The target is the lipopolysaccharide export protein LptA from Paracoccaceae: MLRPLMIALLLSAGPAAAQNVAFGGMRADTSAPVEVSADNLSVDQSDGSAVFSGNVVIGQGEMRLAAERVTVIYAEGGQDRIKALKAEGAVTLVSGTDAAEAAEADYDVESGIVVLSGDVVLTQGRNVLTGDRMRVDIGAGTAQVEGRVRSVLQPGGN

The starting design is a minibinder of 72 residues: PPFLFALLPIRRSRRDPRLFELVVRRMRRRARRLAARGYNVILVIVKSRGYNDYDDYYDYYTVYLLYFPRPP

The predicted pose of the binder on its target:
Amino acid sequence: MLRPLMIALLLSAGPAAAQNVAFGGMRADTSAPVEVSADNLSVDQSDGSAVFSGNVVIGQGEMRLAAERVTVIYAEGGQDRIKALKAEGAVTLVSGTDAAEAAEADYDVESGIVVLSGDVVLTQGRNVLTGDRMRVDIGAGTAQVEGRVRSVLQPGGN
Amino acid sequence: PPFLFALLPIRRSRRDPRLFELVVRRMRRRARRLAARGYNVILVIVKSRGYNDYDDYYDYYTVYLLYFPRPP
């Protein structure tokens, strides 16, 4: 019976729901310094983990990411290299006139890729795009929204 | 490879935001020069508030500069 195999083909169609959009007014130079500001920095001496808390803002070029808490993620094997900054709590990503909101984000410092997840809302002028996850390439100025993607054009006089 | 930390604790009253702005501009210029030399650079600014006995406060900032050679 070959009918059960057709169900497997339906599962492979899920990624086609992704939406590609431009993000940001100008491309960020991913070799530019990253700037992190916060009200508090806590470093756990046992494993070297570092947590920024209180009005946390991460910037690189024109990109700004704000969150309530940001944790430093180290590359494998120790504290020699920072792999990523994991942001939690009312995450907002802004570049140019584009803005995105989410529950969490992972910011890969070396690649310039930001992955937002948790009730993602992207606002571009009067256009609103929602989804489960958003992948932003800051260097390319592009984003991909996926997972229950919906688009809402706000009515207005222009 | 050794990391350089530029620990510049700057205390400022709530009435002198220009001193903080000048120091941060200087540190940003240094960070950009290091990035141009092939380093990944993270500039860290931690702001704090201290209070005196009369409910007055001071904003002060600790600035760190972290840099690592960029991978090939």
């Amino acid at each position: 019976m070959l009918r059960p195999l057709m169900i497997a083909l339906l599962l492979s169609a899920g990624p086609a729901a992704a939406q590609n959009v431009a993000f940001g007014g100008m491309r960020a130079d991913t070799s530019a310094p990253v700037e992190v500001s916060a009200d508090n920095l806590s470093v756990d001496q046992s494993d070297g983990s570092a947590v920024f808390s209180g009005n946390v803002v991460i910037g690189q070029g024109e990109m700004r990411l704000a969150a309530e808490r940001v944790t430093v993620i180290y590359a494998e094997g120790g504290q020699d290299r920072i792999k990523a900054l994991k942001a939690e709590g009312a995450v907002t990503l802004v570049s140019g006139t584009d803005a995105a909101e989410a529950a969490e984000a992972d910011y890969d410092v070396e690649s310039g890729i930001v992955v937002l997840s948790g009730d993602v809302v992207l606002t571009q002028g009067r256009n609103v795009l929602t989804g489960d996850r958003m992948r932003v390439d800051i260097g390319a100025g592009t984003a991909q929204v996926e997972g229950r993607v919906r688009s809402v054009l706000q009515p207005g006089g222009n | 490879p050794p990391f350089l930390f530029a620990l510049l604790p700057i205390r400022r009253s709530r009435r002198d935001p220009r001193l903080f702005e000048l120091v941060v501009r200087r540190m940003r210029r240094r960070a950009r020069r290091l990035a141009a030399r092939g380093y990944n650079v993270i500039l860290v600014i931690v702001k704090s508030r201290g209070y005196n006995d009369y409910d007055d406060y001071y904003d002060y900032y600790t600035v760190y500069l972290l840099y690592f050679p960029r991978p090939p």

The site centres on a target strand running from Val34 to Leu41. The binder lays its second strand alongside it, with Val41, Leu43, Ile45 and Lys47 making backbone hydrogen bonds to target Val34, Val36 and Ala38. The binder's helix covers target Pro33, and its Arg28 forms a salt bridge with target Glu35.

Each step edits the template, meaning the best design so far. All structures and outcomes here are computed predictions, not measurements.

## Step 1: Val46 and Arg70

The variant with binder Val46 to Leu and Arg70 to Ser is one to drop: it is predicted to bind worse. In the template, Val46 rests against target Asn40 and Leu41, while Arg70 reaches from a loop to hydrogen-bond with the backbone of target Ser31. The variant cannot be placed reliably on the target, so its contacts are unknown, and either edit could be responsible.

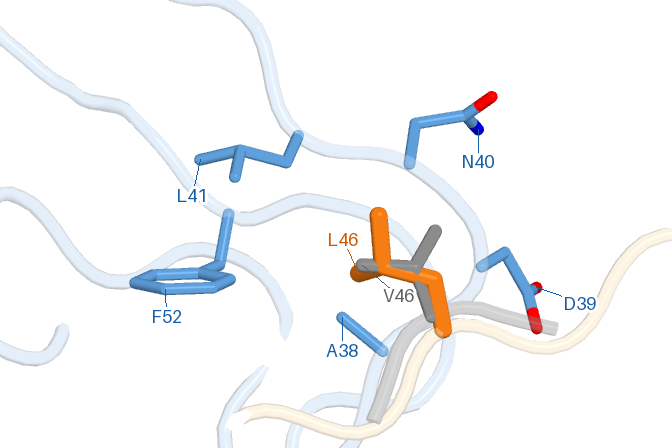
Val46 to Leu near target Asn40, Leu41 and Phe52, with the old side chain in gray, the new one in orange and target residues in blue. Dashes in these pictures mark polar contacts in a single prediction; the text follows the consensus of the predictions, so the two can differ.

## Step 2: Val41 and Pro69

With Val41 to Ile and Pro69 to Tyr, affinity in silico falls far below the template's. Binder Val41 touches target Pro33 and pairs with the backbone of target Val34, whereas Pro69 has no stable partner. Both edits add bulk, but without a trustworthy model of the complex, crowding is only a guess.

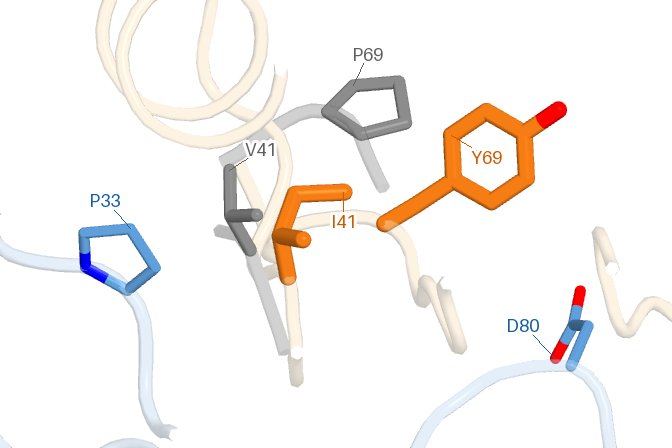
Val41 to Ile and Pro69 to Tyr, with target Pro33 and Asp80.

## Step 3: Phe68

Phe68 to Val is predicted to be an affinity-reducing change. The phenylalanine, on the binder's third strand, leans against target Ile82. Valine is also hydrophobic but much shorter, so it may not span that gap, although the variant's binding position is too uncertain to check.

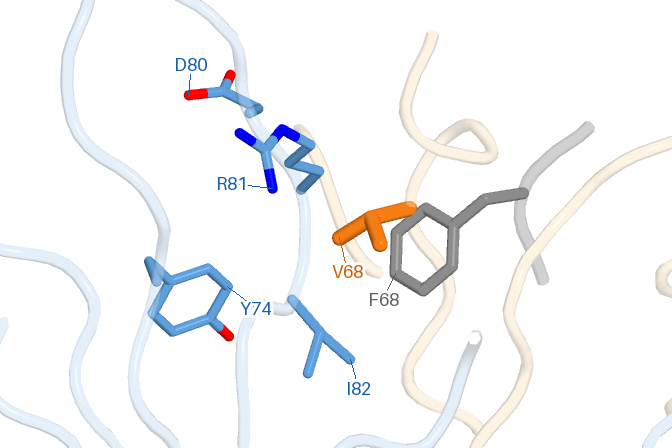
Phe68 to Val beside target Tyr74, Asp80, Arg81 and Ile82.

## Step 4: Leu43

Leu43 to Trp brings no gain and no loss in predicted binding, so the template stays. Either residue pairs with the backbone of target Val34 and Val36 and lies against Glu35. Nearby, binder Val44 picks up target Val36 while binder Ile45 lets go of Glu35. Position 43 appears to work mainly through its backbone, which would explain why so large a ring is tolerated.

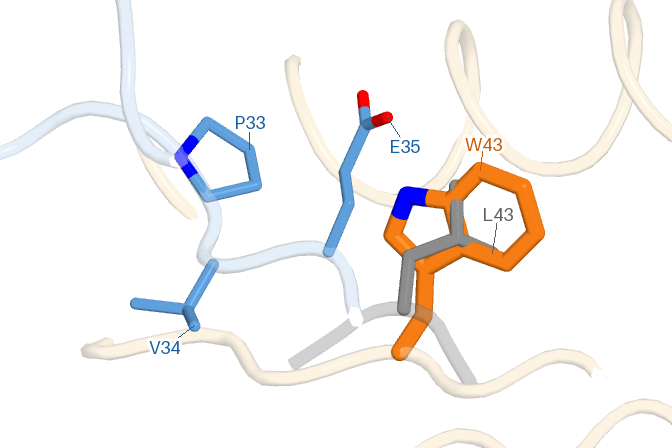
Leu43 to Trp alongside target Pro33, Val34 and Glu35.

## Step 5: Phe3, Ala35 and Arg70

Combining Phe3 to Tyr, Ala35 to Gly and Arg70 to Leu sends computed affinity sharply down. In the template, Phe3 has no settled contact, Ala35 sits on target Pro33 and Arg70 holds target Ser31. Glycine tends to loosen helices, and a leucine side chain cannot donate a hydrogen bond. Either could matter, but no dependable complex emerges to show what happens.

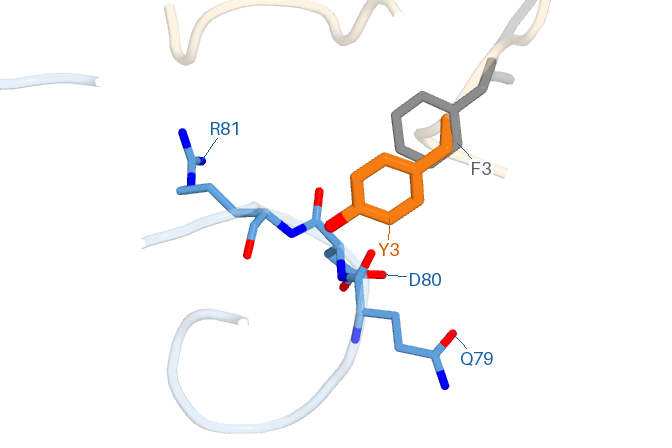
Phe3 to Tyr near target Gln79, Asp80 and Arg81, with the variant laid onto the earlier design's pose.

## Step 6: Arg70

On its own, Arg70 to Met is an affinity-reducing edit in the model, and it leaves the binder's placement uncertain. Methionine keeps much of arginine's length but lacks its charge and hydrogen-bond donors. This suggests that the starting design benefits from the polar tip, perhaps through its bond to the backbone of target Ser31.

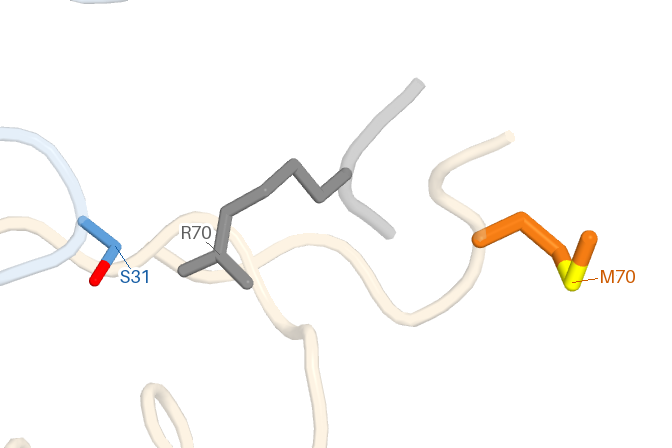
Arg70 to Met by target Ser31, with the variant superimposed on the earlier design's pose.

## Step 7: Phe68

The Phe68 to Tyr variant is a keeper, predicted to bind better, and becomes the template. Where phenylalanine simply touched target Ile82, tyrosine hydrogen-bonds to that residue's backbone and lies against target Arg81. Binder Leu4 also meets target Asp80, though binder Ile45 and Pro71 lose target Ser37 and Glu110, respectively. The only chemical addition is a hydroxyl, which probably helps by giving an exposed piece of target backbone a partner while the ring still supplies packing.

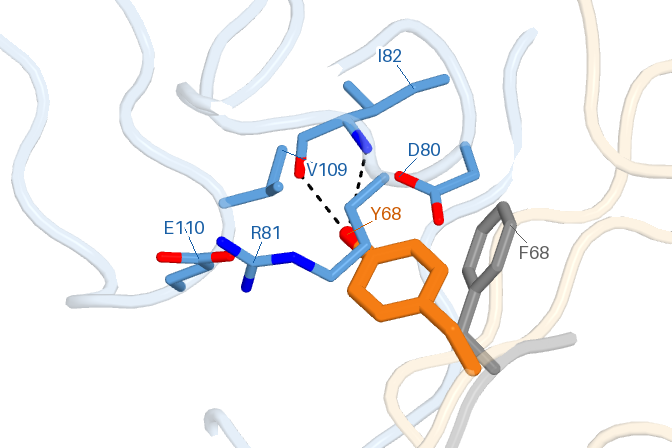
Phe68 to Tyr among target Asp80, Arg81, Ile82 and Glu110.

## Step 8: Phe3, Leu43 and Ile45

With Phe3 to Pro, Leu43 to Ile and Ile45 to Thr, affinity in silico improves over the template, and all three edits carry forward. Both strand positions keep their backbone bonds. Thr45 gives up the contact with target Glu35, which binder Arg28 now presses against.

The larger rearrangement is in the binder's N-terminal loop. Phe3 had settled against target Leu41 and Ala50 in the Tyr68 design, whereas Pro3 only grazes target Gln79. Binder Leu4 gains a backbone hydrogen bond to Gln79, and binder Pro1 reaches target Asp80. Proline may stiffen the loop in a useful shape, but no edit here is tested alone.

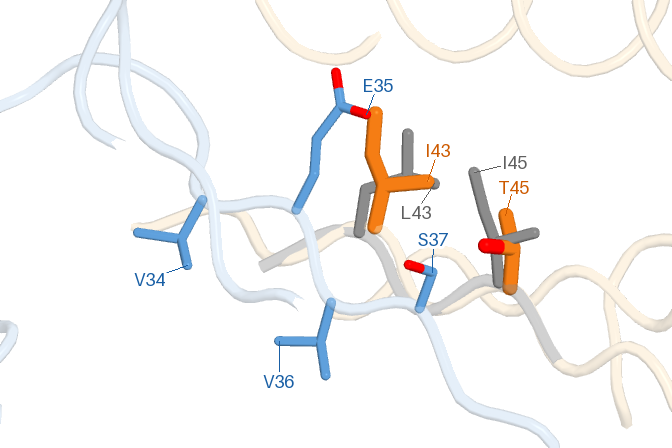
Leu43 to Ile and Ile45 to Thr along target Val34 through Ser37.

## Step 9: Ala31, Val41 and Arg70

Together, Ala31 to Leu, Val41 to Leu and Arg70 to Ile are predicted to reduce affinity greatly. Binder Ala31 and Val41 both touch target Pro33, so enlarging them at once could overfill that space. Isoleucine also cannot reproduce arginine's side-chain bond to target Ser31. These remain possibilities, since the model finds no convincing way to seat the variant.

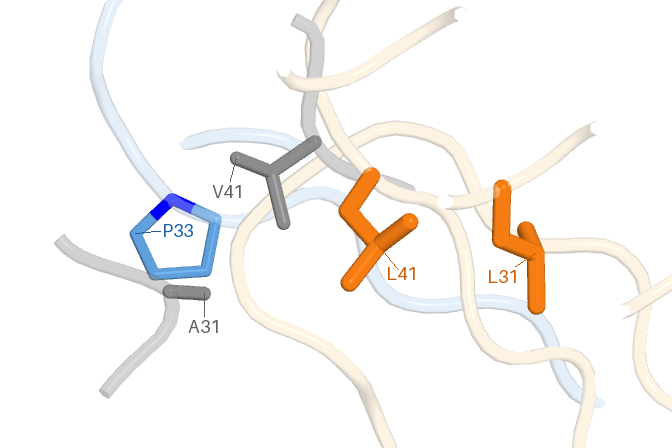
Val41 to Leu and Ala31 to Leu around target Pro33.

## Step 10: Tyr68

Tyr68 to Gln is a clear drop, expected to bind far worse. Locally, little looks amiss: glutamine keeps the hydrogen bond to target Ile82 and touches both Arg81 and Ile82. The losses lie in the binder's N-terminal loop, where Pro1 and Leu4 leave target Asp80 and Leu4 loses its bond to target Gln79. A hydrogen bond at position 68 thus seems insufficient, and the aromatic ring may also help hold that loop in place.

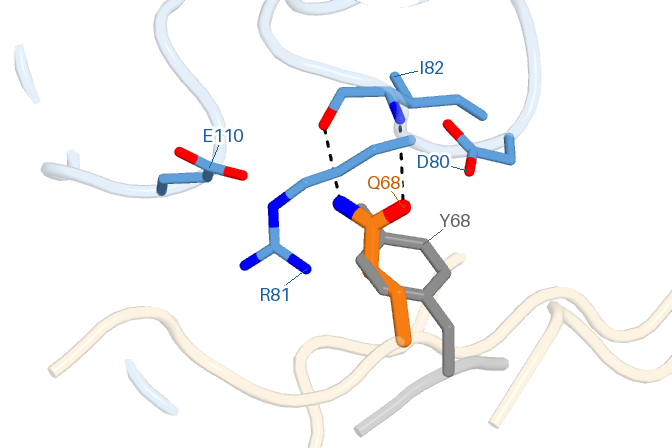
Tyr68 to Gln with target Asp80, Arg81, Ile82 and Glu110.

## Step 11: Val46 and Tyr68

Pairing Val46 to Ile with Tyr68 to Gln makes computed affinity decline steeply from the template's. The binder shifts, with Ile46 trading target Asn40 for Ala38, Leu41 and Phe52, and Gln68 bonding to the backbones of target Asp80 and Ile82. Yet binder Pro1 again leaves Asp80, and Leu4 loses target Gln79 and Arg81. The new contacts apparently cannot make up for the missing ring and the loosened loop.

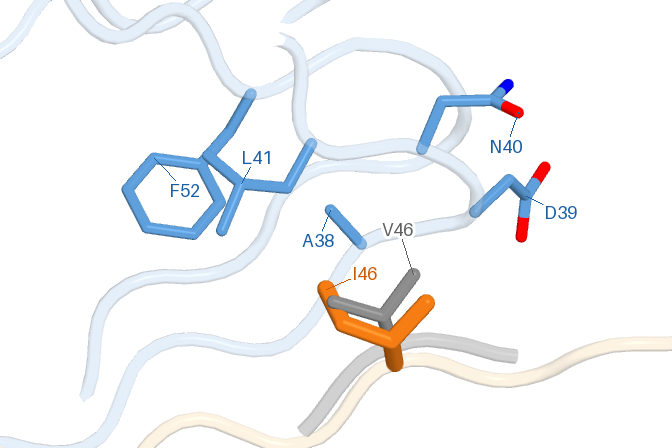
Val46 to Ile facing target Ala38, Asn40, Leu41 and Phe52.

## Step 12: Val41, Tyr68 and Arg70

The set of Val41 to Pro, Tyr68 to Gln and Arg70 to Lys is strongly affinity-reducing in the model, which yields no reliable bound arrangement. Proline lacks a backbone NH and generally suits strands poorly, a concern where Val41 pairs with target Val34. Lysine keeps the positive charge of the residue that held target Ser31. Since Gln68 is very costly alone, this step says little about the other two edits.

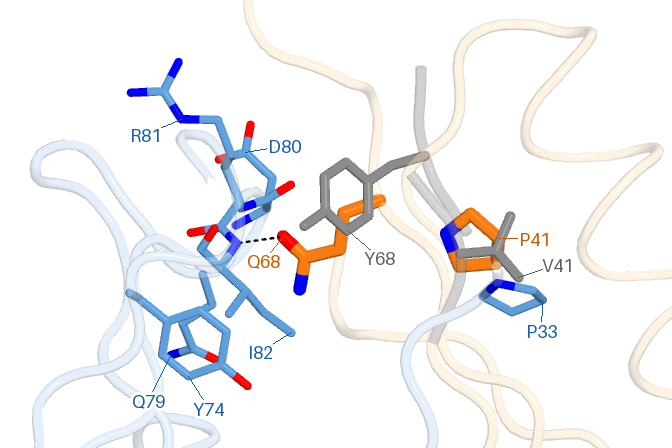
Tyr68 to Gln and Val41 to Pro, with target Pro33, Tyr74 and Gln79 through Ile82.

## Step 13: Lys47

Lys47 to Arg neither gains nor loses predicted affinity, and the template keeps lysine. Arginine preserves the backbone bond to target Ala38 and adds a salt bridge with target Asp39. Charged groups at a surface already interact well with water, which may be why pairing them earns so little.

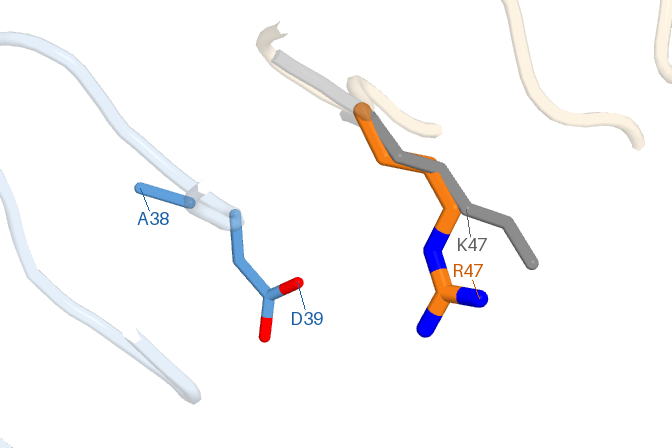
Lys47 to Arg next to target Ala38 and Asp39.

## Step 14: Leu4, Ile43 and Tyr64

With Leu4 to Pro, Ile43 to Phe and Tyr64 to Phe, affinity in silico ends up far below the template's. Phe43 retains the strand contacts, and Phe64 still touches target Leu41. Pro4, however, loses leucine's backbone bond to target Gln79 and its fit against Asp80, Arg81 and Ile82. Its binder neighbour Phe5 also comes away from target Leu41 and Val43. The contacts point to the loop edit, though they cannot prove it responsible.

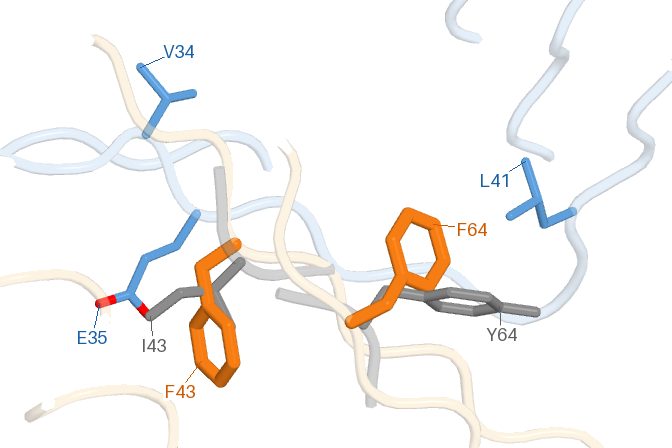
Ile43 to Phe and Tyr64 to Phe, with target Val34, Glu35 and Leu41.

## Step 15: Arg32

Arg32 to Tyr is predicted to be affinity-neutral and is not carried forward. This helix position touches target Pro33 before and after. Arginine's hydrocarbon stem and tyrosine's ring can each rest against a proline, so the charge here seems dispensable.

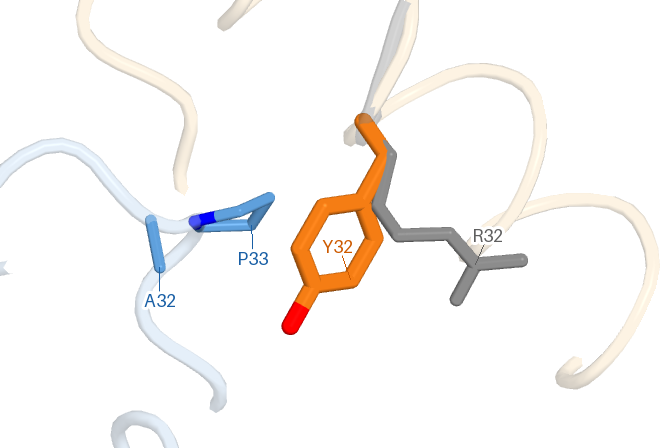
Arg32 to Tyr beside target Ala32 and Pro33.

## Step 16: Phe5 and Tyr68

The variant with Phe5 to Met and Tyr68 to Gln is one to discard, with much weaker modelled binding. Binder Phe5 nestles into a hydrophobic patch formed by target Leu41, Val43, Ala50, Phe52 and Val72, while Met5 makes no lasting contact. Gln68 still bonds to target Ile82, but the binder's loop again loses contacts with target Gln79 and Asp80. A rigid ring plausibly suits the patch better than a flexible chain, although Gln68 alone could account for the outcome.

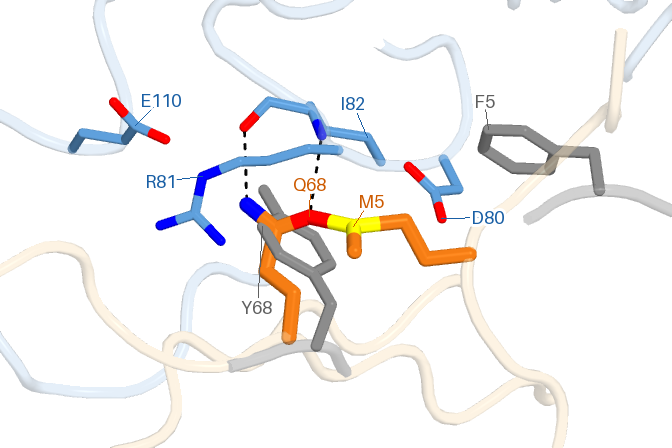
Phe5 to Met and Tyr68 to Gln near target Asp80, Arg81 and Ile82, with the old binder laid onto the new pose.

## Step 17: Ala35 and Ser48

With Ala35 to Met and Ser48 to Glu, computed affinity rises, and this variant becomes the template. Alanine reached only target Pro33, whereas methionine extends from the helix across target Ser31, Ala32 and Pro33. Position 48 merely brushes target Asp39 in either form.

Elsewhere, binder Ile43 gains target Pro33 and Pro71 regains target Glu110, while binder Val41 loses both Pro33 and its bond to target Val34. Broader coverage by methionine is the likelier source of the improvement, but the two edits are never separated.

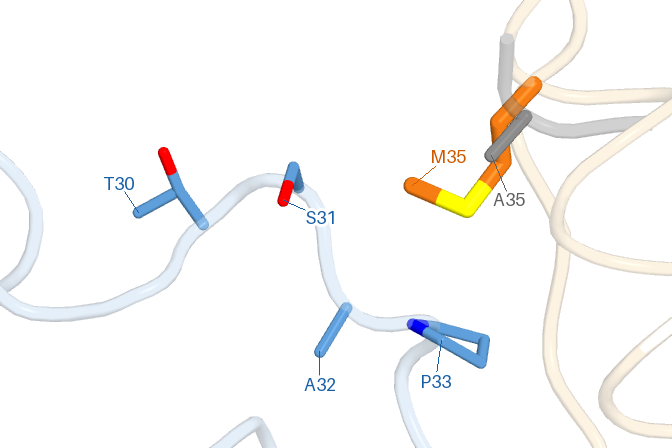
Ala35 to Met by target Thr30, Ser31, Ala32 and Pro33.

## Step 18: Val46

Taken alone, Val46 to Ile is an affinity-reducing change in the predicted complex. Isoleucine keeps valine's contacts with target Asn40 and Leu41 and adds Ala38 and Phe52. Meanwhile, binder Phe5 loses target Val72 and binder Tyr64 loses target Leu41. The extra bulk may displace neighbours that share the same hydrophobic patch, so one residue touches more while the whole interface fits less well.

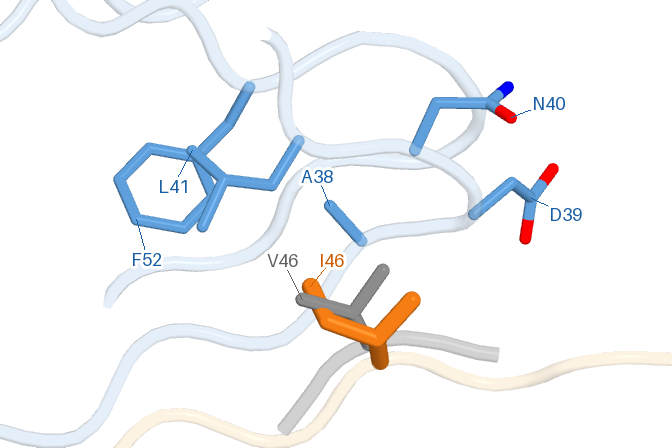
Val46 to Ile with target Ala38 through Leu41 and Phe52.

## Step 19: Pro2 and Leu4

Pro2 to Leu with Leu4 to Gly is a drop, predicted to bind far worse. Pro2 only skimmed target Gln79 and Asp80, but Leu4 gripped the stretch from Gln79 to Ile82, and neither replacement holds on to the target. Binder Phe5 also loses target Leu41, Ala50 and Phe52. Removing a proline and introducing a glycine both add flexibility, which, together with the lost leucine side chain, probably unsettles the loop.

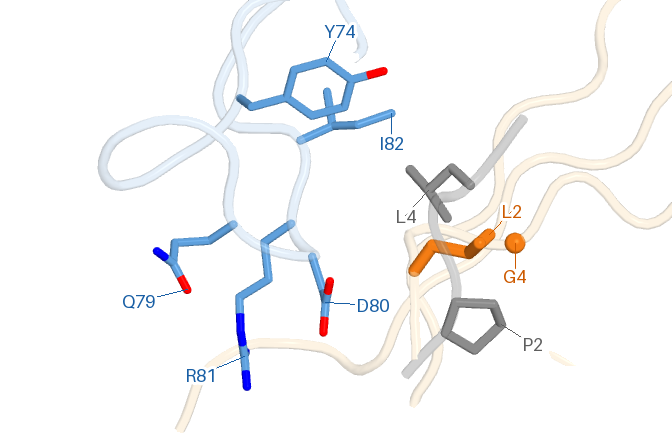
Leu4 to Gly and Pro2 to Leu near target Tyr74 and Gln79 through Ile82.

## What this target wants

The best design is the template from step 17: PPPLFALLPIRRSRRDPRLFELVVRRMRRRARRLMARGYNVIIVTVKERGYNDYDDYYDYYTVYLLYYPRPP

It carries Phe3 to Pro, Ala35 to Met, Leu43 to Ile, Ile45 to Thr, Ser48 to Glu and Phe68 to Tyr. Its interface is modelled with confidence, and its predicted binding is far better than the starting design's.

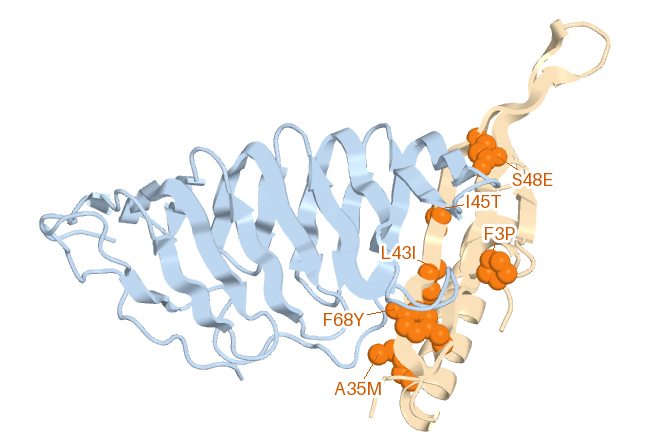
The whole final complex, with the target in pale blue, the binder in pale orange and side chains that differ from the start as orange spheres.

The predictions favor a binder strand whose positions 43, 45 and 47 pair with the backbone of target Val34, Val36 and Ala38. Side chains there have some freedom. Position 46 appears tighter, with valine preferred to the larger isoleucine. On the binder's helix, the favored design sets a small Ala31 and a long Met35 over target Pro33, with Arg28 opposite target Glu35.

At binder position 68, the predictions favor tyrosine, which combines an aromatic ring with a hydrogen bond to target Ile82. They also favor a proline-rich N-terminal loop that lays an aliphatic Leu4 along target Gln79 to Ile82 and an aromatic Phe5 on the patch around target Phe52.

The clearest things to avoid are losing the ring at position 68 and adding bulk at 46. Proline or glycine at position 4, methionine at 5 and replacements of binder Val41 also fare badly, though only tested alongside other edits. Binder Arg70 is safest left alone: it is not among the final design's main contacts, yet every variant that replaces it is predicted to bind worse.